Cellular retinoic acid-binding protein 1 is a small protein that carries retinoic acid inside cells. The site considered here joins a largely hydrophobic helical surface, including Leu27, Met32, Leu33, Ile36, Ala37 and Ala40, to a more polar stretch from Val81 to Pro85. Nearby loops contribute Gly28, Val29, Asn30, Val63, Arg64 and Lys106.

The target sequence: MERKIPDFAGTWEMKSSENFEELLKKLGVNVMLRMIAVKAASKPLVEITQDGETLSIKTSTTVRTTHINFTVGQEFNEATVDGRPCTSFPRWETDSKISCEQTLQKGEGPKTSWTREITNDGKLILTMGADDVICTRVYERQ

The starting binder, a nanobody: QVQLQESGGGLVQAGGSLRLSCAASGSIYEILGAGWYRQAPGKQREFVAISLLDLTKYAGSVKGRFTISRDNAKNTVYLQMNSLEPEDTAVYYCNVFIGGQDYWGQGTQVTVSA

Predicted complex (target, then binder):
Amino acid sequence: MERKIPDFAGTWEMKSSENFEELLKKLGVNVMLRMIAVKAASKPLVEITQDGETLSIKTSTTVRTTHINFTVGQEFNEATVDGRPCTSFPRWETDSKISCEQTLQKGEGPKTSWTREITNDGKLILTMGADDVICTRVYERQ
Amino acid sequence: QVQLQESGGGLVQAGGSLRLSCAASGSIYEILGAGWYRQAPGKQREFVAISLLDLTKYAGSVKGRFTISRDNAKNTVYLQMNSLEPEDTAVYYCNVFIGGQDYWGQGTQVTVSA
């Protein structure tokens, strides 16, 4: 069967975020830092460019930009949501969903992962996991 | 093993300024979050300033006078303290969150004379 590659490209605005504080707590982030993270007036803007199975994802706030580049099926280096260097392995879980397992480059900690999925109604869903804790963020195209 | 080196404390007259530094060594990670806390004699340690990524928060008593900042290339966090008052006299402790863990400095004395 030939894979149909969903269209992730575009500029995406976050519309909801669920369970982010619990994710940070699972990752050992202290309560003072979690209070800041929860109170941030955070509507990150996500810009995705795409060439086939290769994605460039740029996440911007007013004072910070992060940027990852990867090809599905190939390992790449990034940081976990709590800032620890990891090796990420993205793969197609379904025709519309990329699942990514992460391996810490040093040390031990909760098992982290993420997924990025395009829904039938054209939304982008990001999940971020730490062991059994899952944070879900929903984005809409601008 | 992460080690923190605090510096910049000392004696200053009221109205003066000091800049505290806290340098983290022994980690391949960048500082994700950092904070400054202080403890005056006979009192509990209290929050002064905290930074997470691009976000900051200050205690009300120092807002507008103190500024937290970071130099990620040097894995160093700073506290610029302006318009110092005698009530700012305390031991100041840095806290950094790096590599998934919190680390605390040993403290640096700041004394503000009238």

Numbering runs sequentially along each chain and follows no antibody scheme. All structures and outcomes here are computed predictions, not assay results. Each candidate is built from, and compared with, the best design so far, called the parent.

The first candidate carries E30S in CDR1, where the binder's Glu30 has no lasting contact with the target. The substitution is likely detrimental to binding, relative to the parent. No reliable pose emerges, and the contacts do not explain the loss.

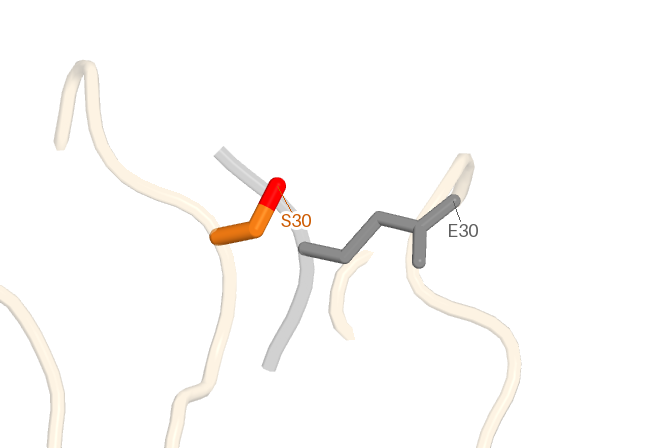
E30S has no target residue near enough to draw; close-ups show old side chains in gray, new ones in orange and target residues in blue. Each close-up shows one of several predicted models, with close polar atoms joined by dashes; only those that persist from model to model count as bonds in the text.

Next comes L55I/K57M/F97A. In CDR2, Leu55 rests on the target's Ile36 and Ala40, and Lys57 on Ile36; in CDR3, Phe97 covers target Gly28, Val29 and Leu33. Swapped into the parent, the set is predicted to impair binding. The pose becomes uncertain. Removing the aromatic ring could leave a gap, but the three effects cannot be separated.

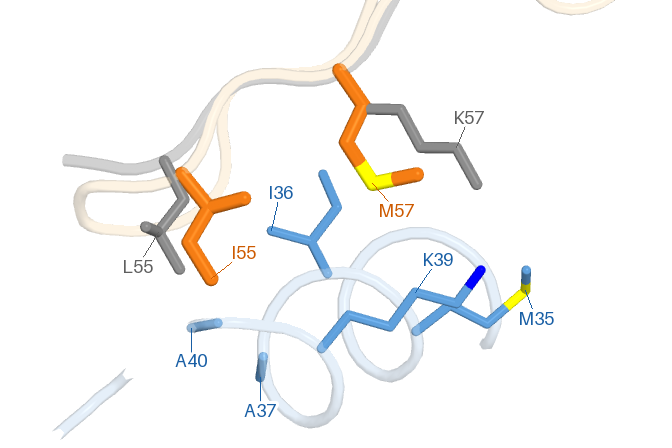
L55I and K57M, placed on the parent's pose, beside target Ile36, Lys39 and Ala40.

G100H alters a CDR3 glycine that only grazes the target's Leu27, Asp82 and Arg84. With this substitution, the complex is expected to form less readily. The binder has no dependable placement, perhaps because the loop needs glycine's small size or backbone freedom.

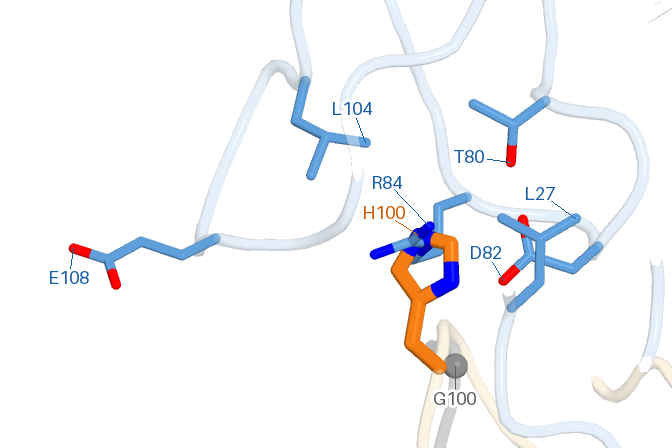
G100H, placed on the parent's pose, near target Leu27, Asp82 and Arg84.

L32Y replaces a CDR1 leucine that lies against target Asp82. The predicted call is better, and this candidate becomes the parent. Tyr32 keeps that contact, reaches target Gly83 and hydrogen-bonds to the backbone of Val81. Elsewhere, binder Leu52 gains Ile36 and Leu55 gains Val63, while Ile50 loses Leu33. The larger aromatic side chain probably covers this surface more fully.

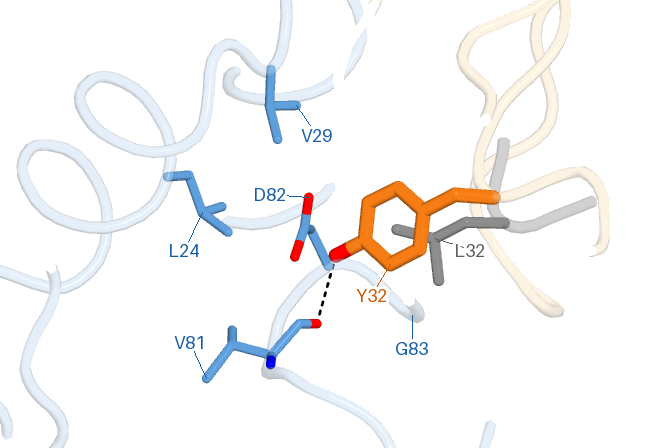
L32Y among target Val29, Val81, Asp82 and Gly83.

I50Q changes a CDR2 isoleucine seated on the target's Met32 and Ile36. The variant, set against the parent, is predicted to be a much weaker binder. Its pose is unresolved. A polar amide is presumably a poor partner for these hydrophobic side chains, which cannot replace its hydrogen bonds to water.

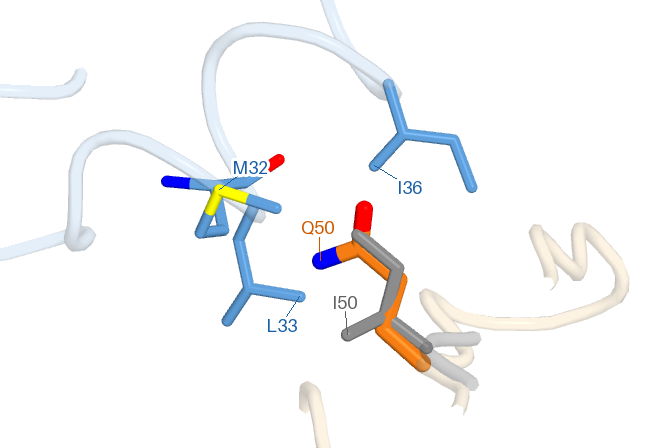
I50Q facing target Met32, Leu33 and Ile36.

G100S/D102Q alters CDR3, where Gly100 skims target Leu27, Asp82 and Arg84, and Asp102 both contacts and hydrogen-bonds to target Asn30. The pair is expected to weaken the complex greatly. No trustworthy pose results. Glutamine's extra length might spoil the hydrogen bond, or serine might constrain the loop.

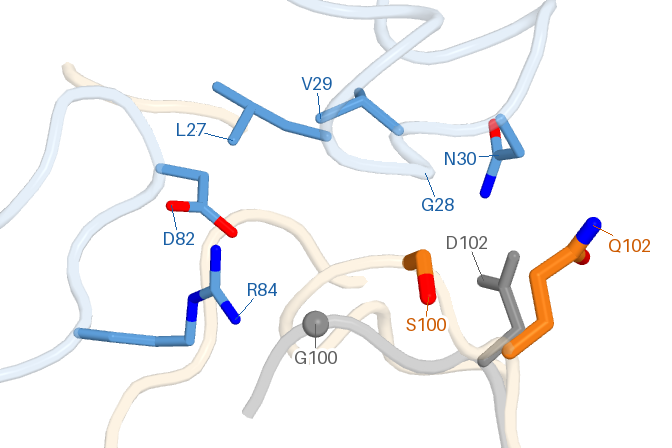
G100S/D102Q, placed on the parent's pose, near target Asn30, Asp82 and Arg84.

Y29F/Y32F/G33R falls within CDR1. Tyr29 lies on target Arg84 and Pro85 and hydrogen-bonds to the Lys106 backbone. Tyr32 engages target Val81, Asp82 and Gly83, while Gly33 just brushes target Leu33. The combination is likely very detrimental to binding. The model cannot place it with confidence. Both tyrosine hydroxyls disappear, and a long, charged arginine arrives beside a hydrophobic residue; either could matter.

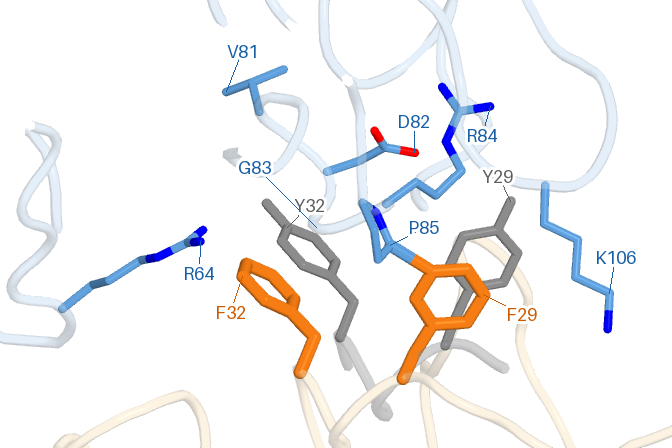
Y29F and Y32F beside target Val81 to Pro85 and Lys106.

In I31L/A34V/D54G, the CDR1 residue Ile31 has no regular target partner, Ala34 makes glancing contact with target Leu33, and Asp54 in CDR2 leans on target Val63. Introduced into the parent, these changes sharply impair predicted binding. The pose is uncertain, and such sparse contacts explain little. The substitutions may disturb the binder's own loop shapes.

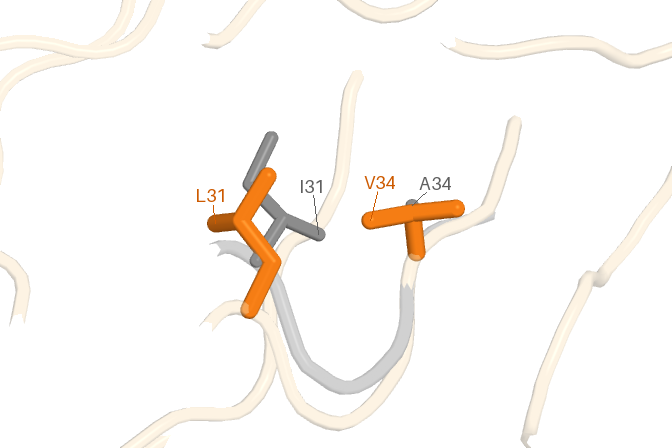
I31L and A34V, placed on the parent's pose, with no target residue close enough to show.

Y32V replaces the tyrosine that hydrogen-bonds to the target's Val81 backbone and rests on Asp82 and Gly83. With valine here, the complex is predicted to form less readily. Val32 still meets Asp82 and Gly83, but the hydrogen bond is gone and the binder shifts. Its Leu52 leaves Ile36 and Ala37, and its Ile50 trades Met32 for Leu33. Bulk at position 32 may therefore help hold CDR2 in place on the helix.

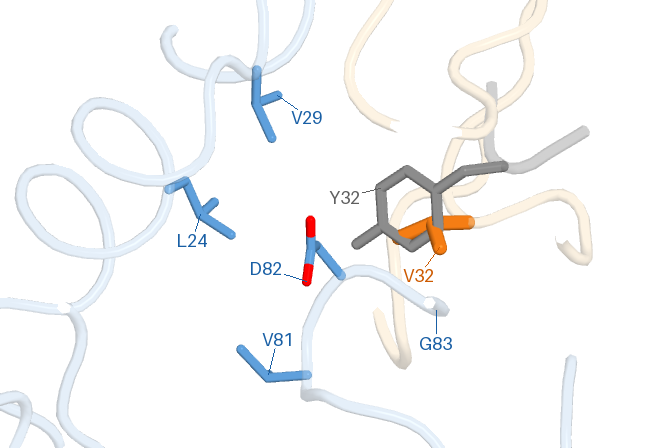
Y32V near target Val29, Val81, Asp82 and Gly83.

Y29M/S51N/N95D touches each CDR. Tyr29 engages target Arg84, Pro85 and Lys106, whereas Ser51 only grazes target Leu33 and Ile36, and Asn95 grazes Asn30. The computed call is much worse. No credible pose is found. Losing the ring over Pro85 is one plausible cause, though the other substitutions may contribute.

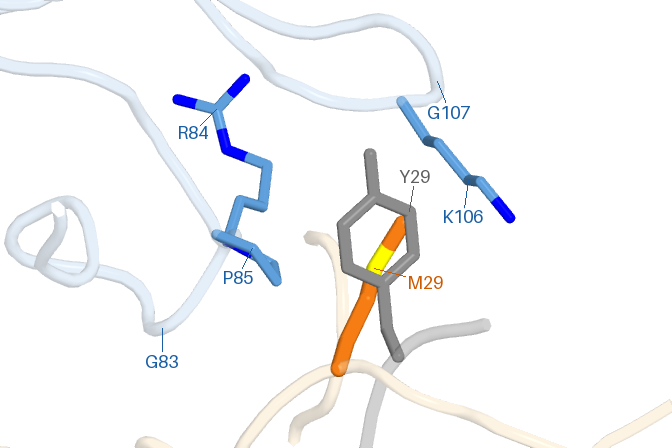
Y29M beside target Arg84, Pro85 and Lys106.

Now consider E30S/Y32W/F97Y. Glu30 has no stable target contact, Tyr32 meets target Val81, Asp82 and Gly83, and Phe97 covers target Gly28, Val29 and Leu33. This variant is predicted to be a stronger binder than the parent, and it takes the parent's place.

Trp32 gives up the Val81 hydrogen bond but adds target Val29 to its contacts with Asp82 and Gly83. Tyr97 keeps phenylalanine's contacts, reaches Asp82, and hydrogen-bonds to both Asp82 and the target's Leu27 backbone. Ser30 makes no consistent contact. Since E30S alone fared worse, the aromatic substitutions probably supply the gain through broader packing and new hydrogen bonds, although neither is tested alone.

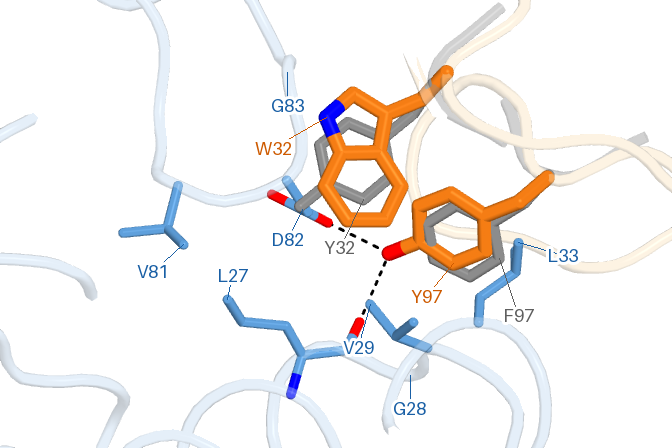
F97Y and Y32W among target Leu27, Val29, Leu33, Asp82 and Gly83.

Y29F/G33D/L52M follows. Tyr29 still engages target Arg84, Pro85 and Lys106, Gly33 lightly touches target Leu33, and Leu52 sits on target Ile36 and Ala37. The set is expected to weaken the complex severely. Its pose is unreliable. As with G33R, a charge arrives near the hydrophobic Leu33, but both candidates also carry Y29F, so the cause stays open.

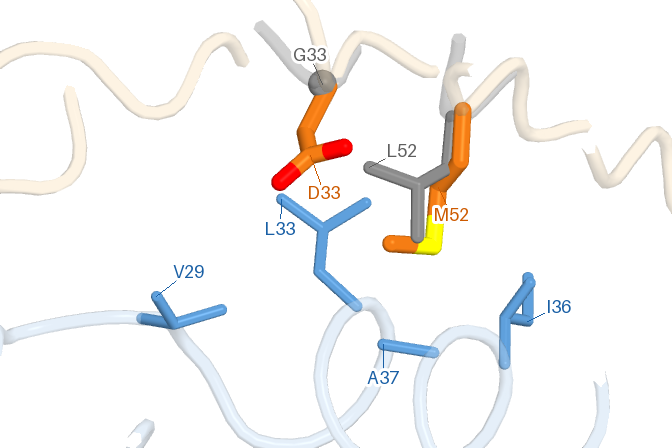
L52M and G33D, placed on the parent's pose, near target Val29, Leu33, Ile36 and Ala37.

Y97N replaces the ring that spans target Gly28, Val29, Leu33 and Asp82, with hydrogen bonds to Asp82 and the Leu27 backbone. Relative to the parent, it is likely highly detrimental to binding. No convincing pose remains. Asparagine can form hydrogen bonds, but it probably lacks the reach and nonpolar surface to serve this patch.

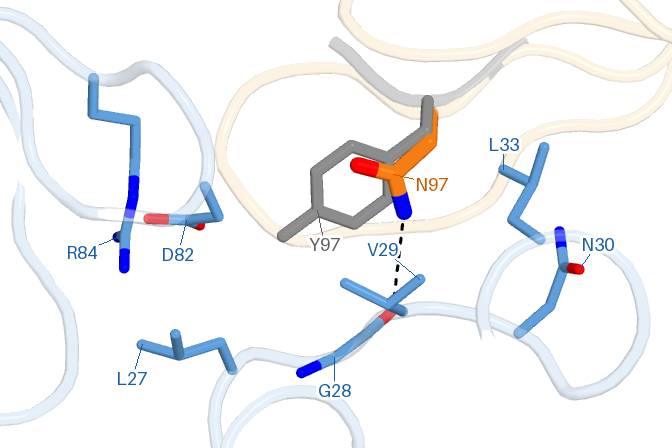
Y97N near target Leu27, Gly28, Val29, Leu33 and Asp82.

In I28L/L52Y/G99I, Ile28 of CDR1 contacts target Lys106, Leu52 rests on target Ile36 and Ala37, and Gly99 of CDR3 skims target Arg84. Swapped into the parent, the three are predicted to impair binding heavily. The binder's placement is uncertain. Tyrosine could crowd the helix, or isoleucine could distort CDR3, but neither explanation is isolated.

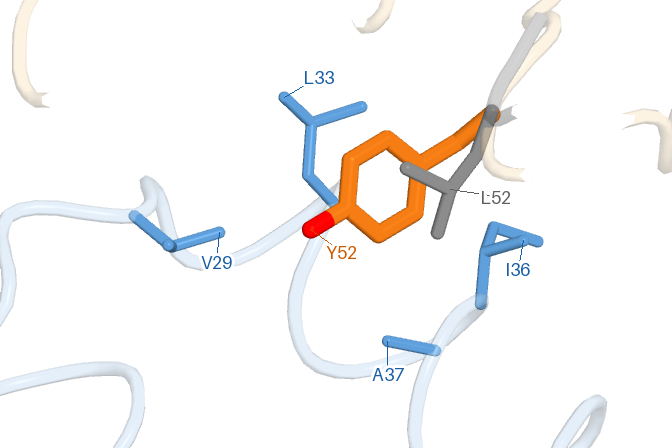
L52Y facing target Val29, Leu33, Ile36 and Ala37.

L55S/I98Q makes two hydrophobic residues polar. Leu55 lies against target Ile36, Ala40 and Val63, while Ile98 in CDR3 has no persistent target contact. With both substitutions, the complex is predicted to form far more readily, and this candidate becomes the parent.

Ser55 only brushes leucine's former partners, and Gln98 finds no steady partner. Binder Asp54 picks up target Val63. Meanwhile, binder Ile28 loses Lys106, Tyr29 loses its hydrogen bond to that residue, and framework Tyr37 loses Met32. These contacts do not account for the gain. Serine might let CDR2 settle, or glutamine might better suit an exposed position.

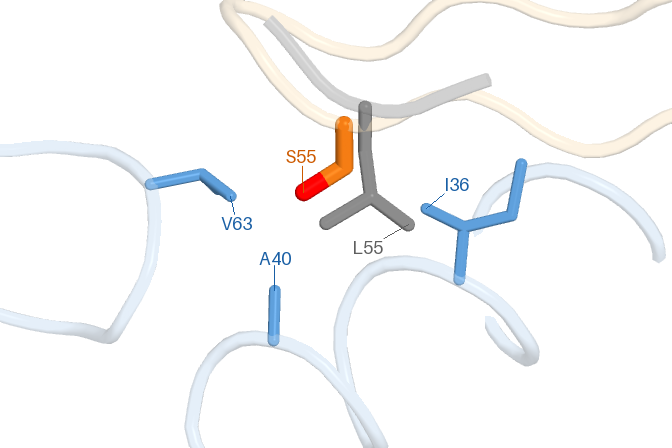
L55S beside target Ile36, Ala40 and Val63.

D54A trims the CDR2 aspartate lying against target Val63. The predicted call is no real difference, so the parent stays. Ala54 forms a backbone-to-backbone hydrogen bond with Val63. Such a bond needs no particular side chain, and the carboxylate appears dispensable.

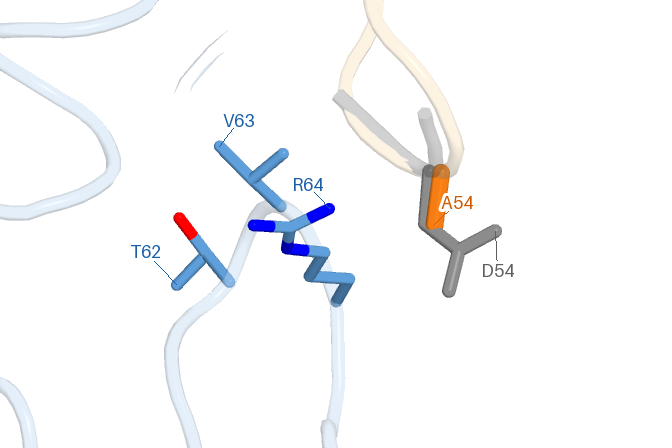
D54A alongside target Thr62, Val63 and Arg64.

S51V changes a CDR2 serine that scarcely reaches target Leu33. The variant is predicted to be a roughly equivalent binder, and the parent is retained. Val51 is just as peripheral. Binder Leu52 gains Leu33 and Ser55 gains Ile36, while Asp54 loses Val63 and Lys57 loses Ile36, exchanges that may simply cancel.

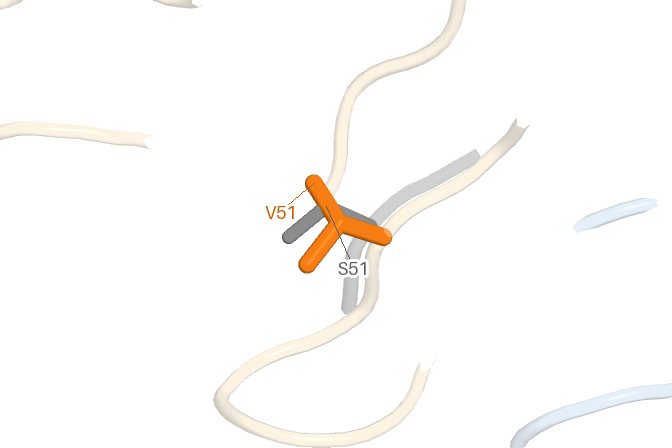
S51V, with no target residue near enough to draw.

The best design overall is thus the L55S/I98Q candidate, which differs from the start by E30S/L32W/L55S/F97Y/I98Q. Its predicted binding is far better than the starting nanobody's, and its interface is modelled with confidence.

Its sequence: QVQLQESGGGLVQAGGSLRLSCAASGSIYSIWGAGWYRQAPGKQREFVAISLLDSTKYAGSVKGRFTISRDNAKNTVYLQMNSLEPEDTAVYYCNVYQGGQDYWGQGTQVTVSA

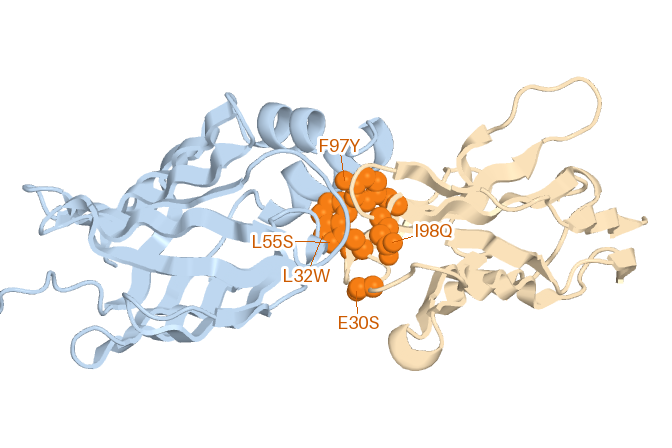
The final complex, with the target in pale blue, the binder in pale orange and the side chains that differ from the start as orange spheres.

For this target, the predictions favor large aromatic side chains at binder positions 32 and 97, between the target's Val29 and Leu33 on one side and Asp82 on the other. Tyrosine or tryptophan suits position 32, while tyrosine at 97 combines packing with a hydrogen bond to Asp82. They also favor a hydrophobic face toward the helix: binder Ile50 on Met32 and Ile36, accompanied in the final model by Phe47 on Met32 and Leu52 on Ile36 and Ala37.

Around this core, binder Tyr29 meets Pro85 and Lys106, Leu53 meets Arg64, Lys57 meets Ile36, and Asp102 hydrogen-bonds to Asn30, though none is tested alone. Polar residues at 55 and 98 are favored as a pair, and positions 51 and 54 tolerate valine and alanine, respectively.

The predictions argue against valine at 32, a short polar side chain at 97, glutamine at 50 and histidine in place of Gly100. More tentatively, since the evidence comes from combined substitutions, they discourage replacing Tyr29 or putting a charge at binder position 33.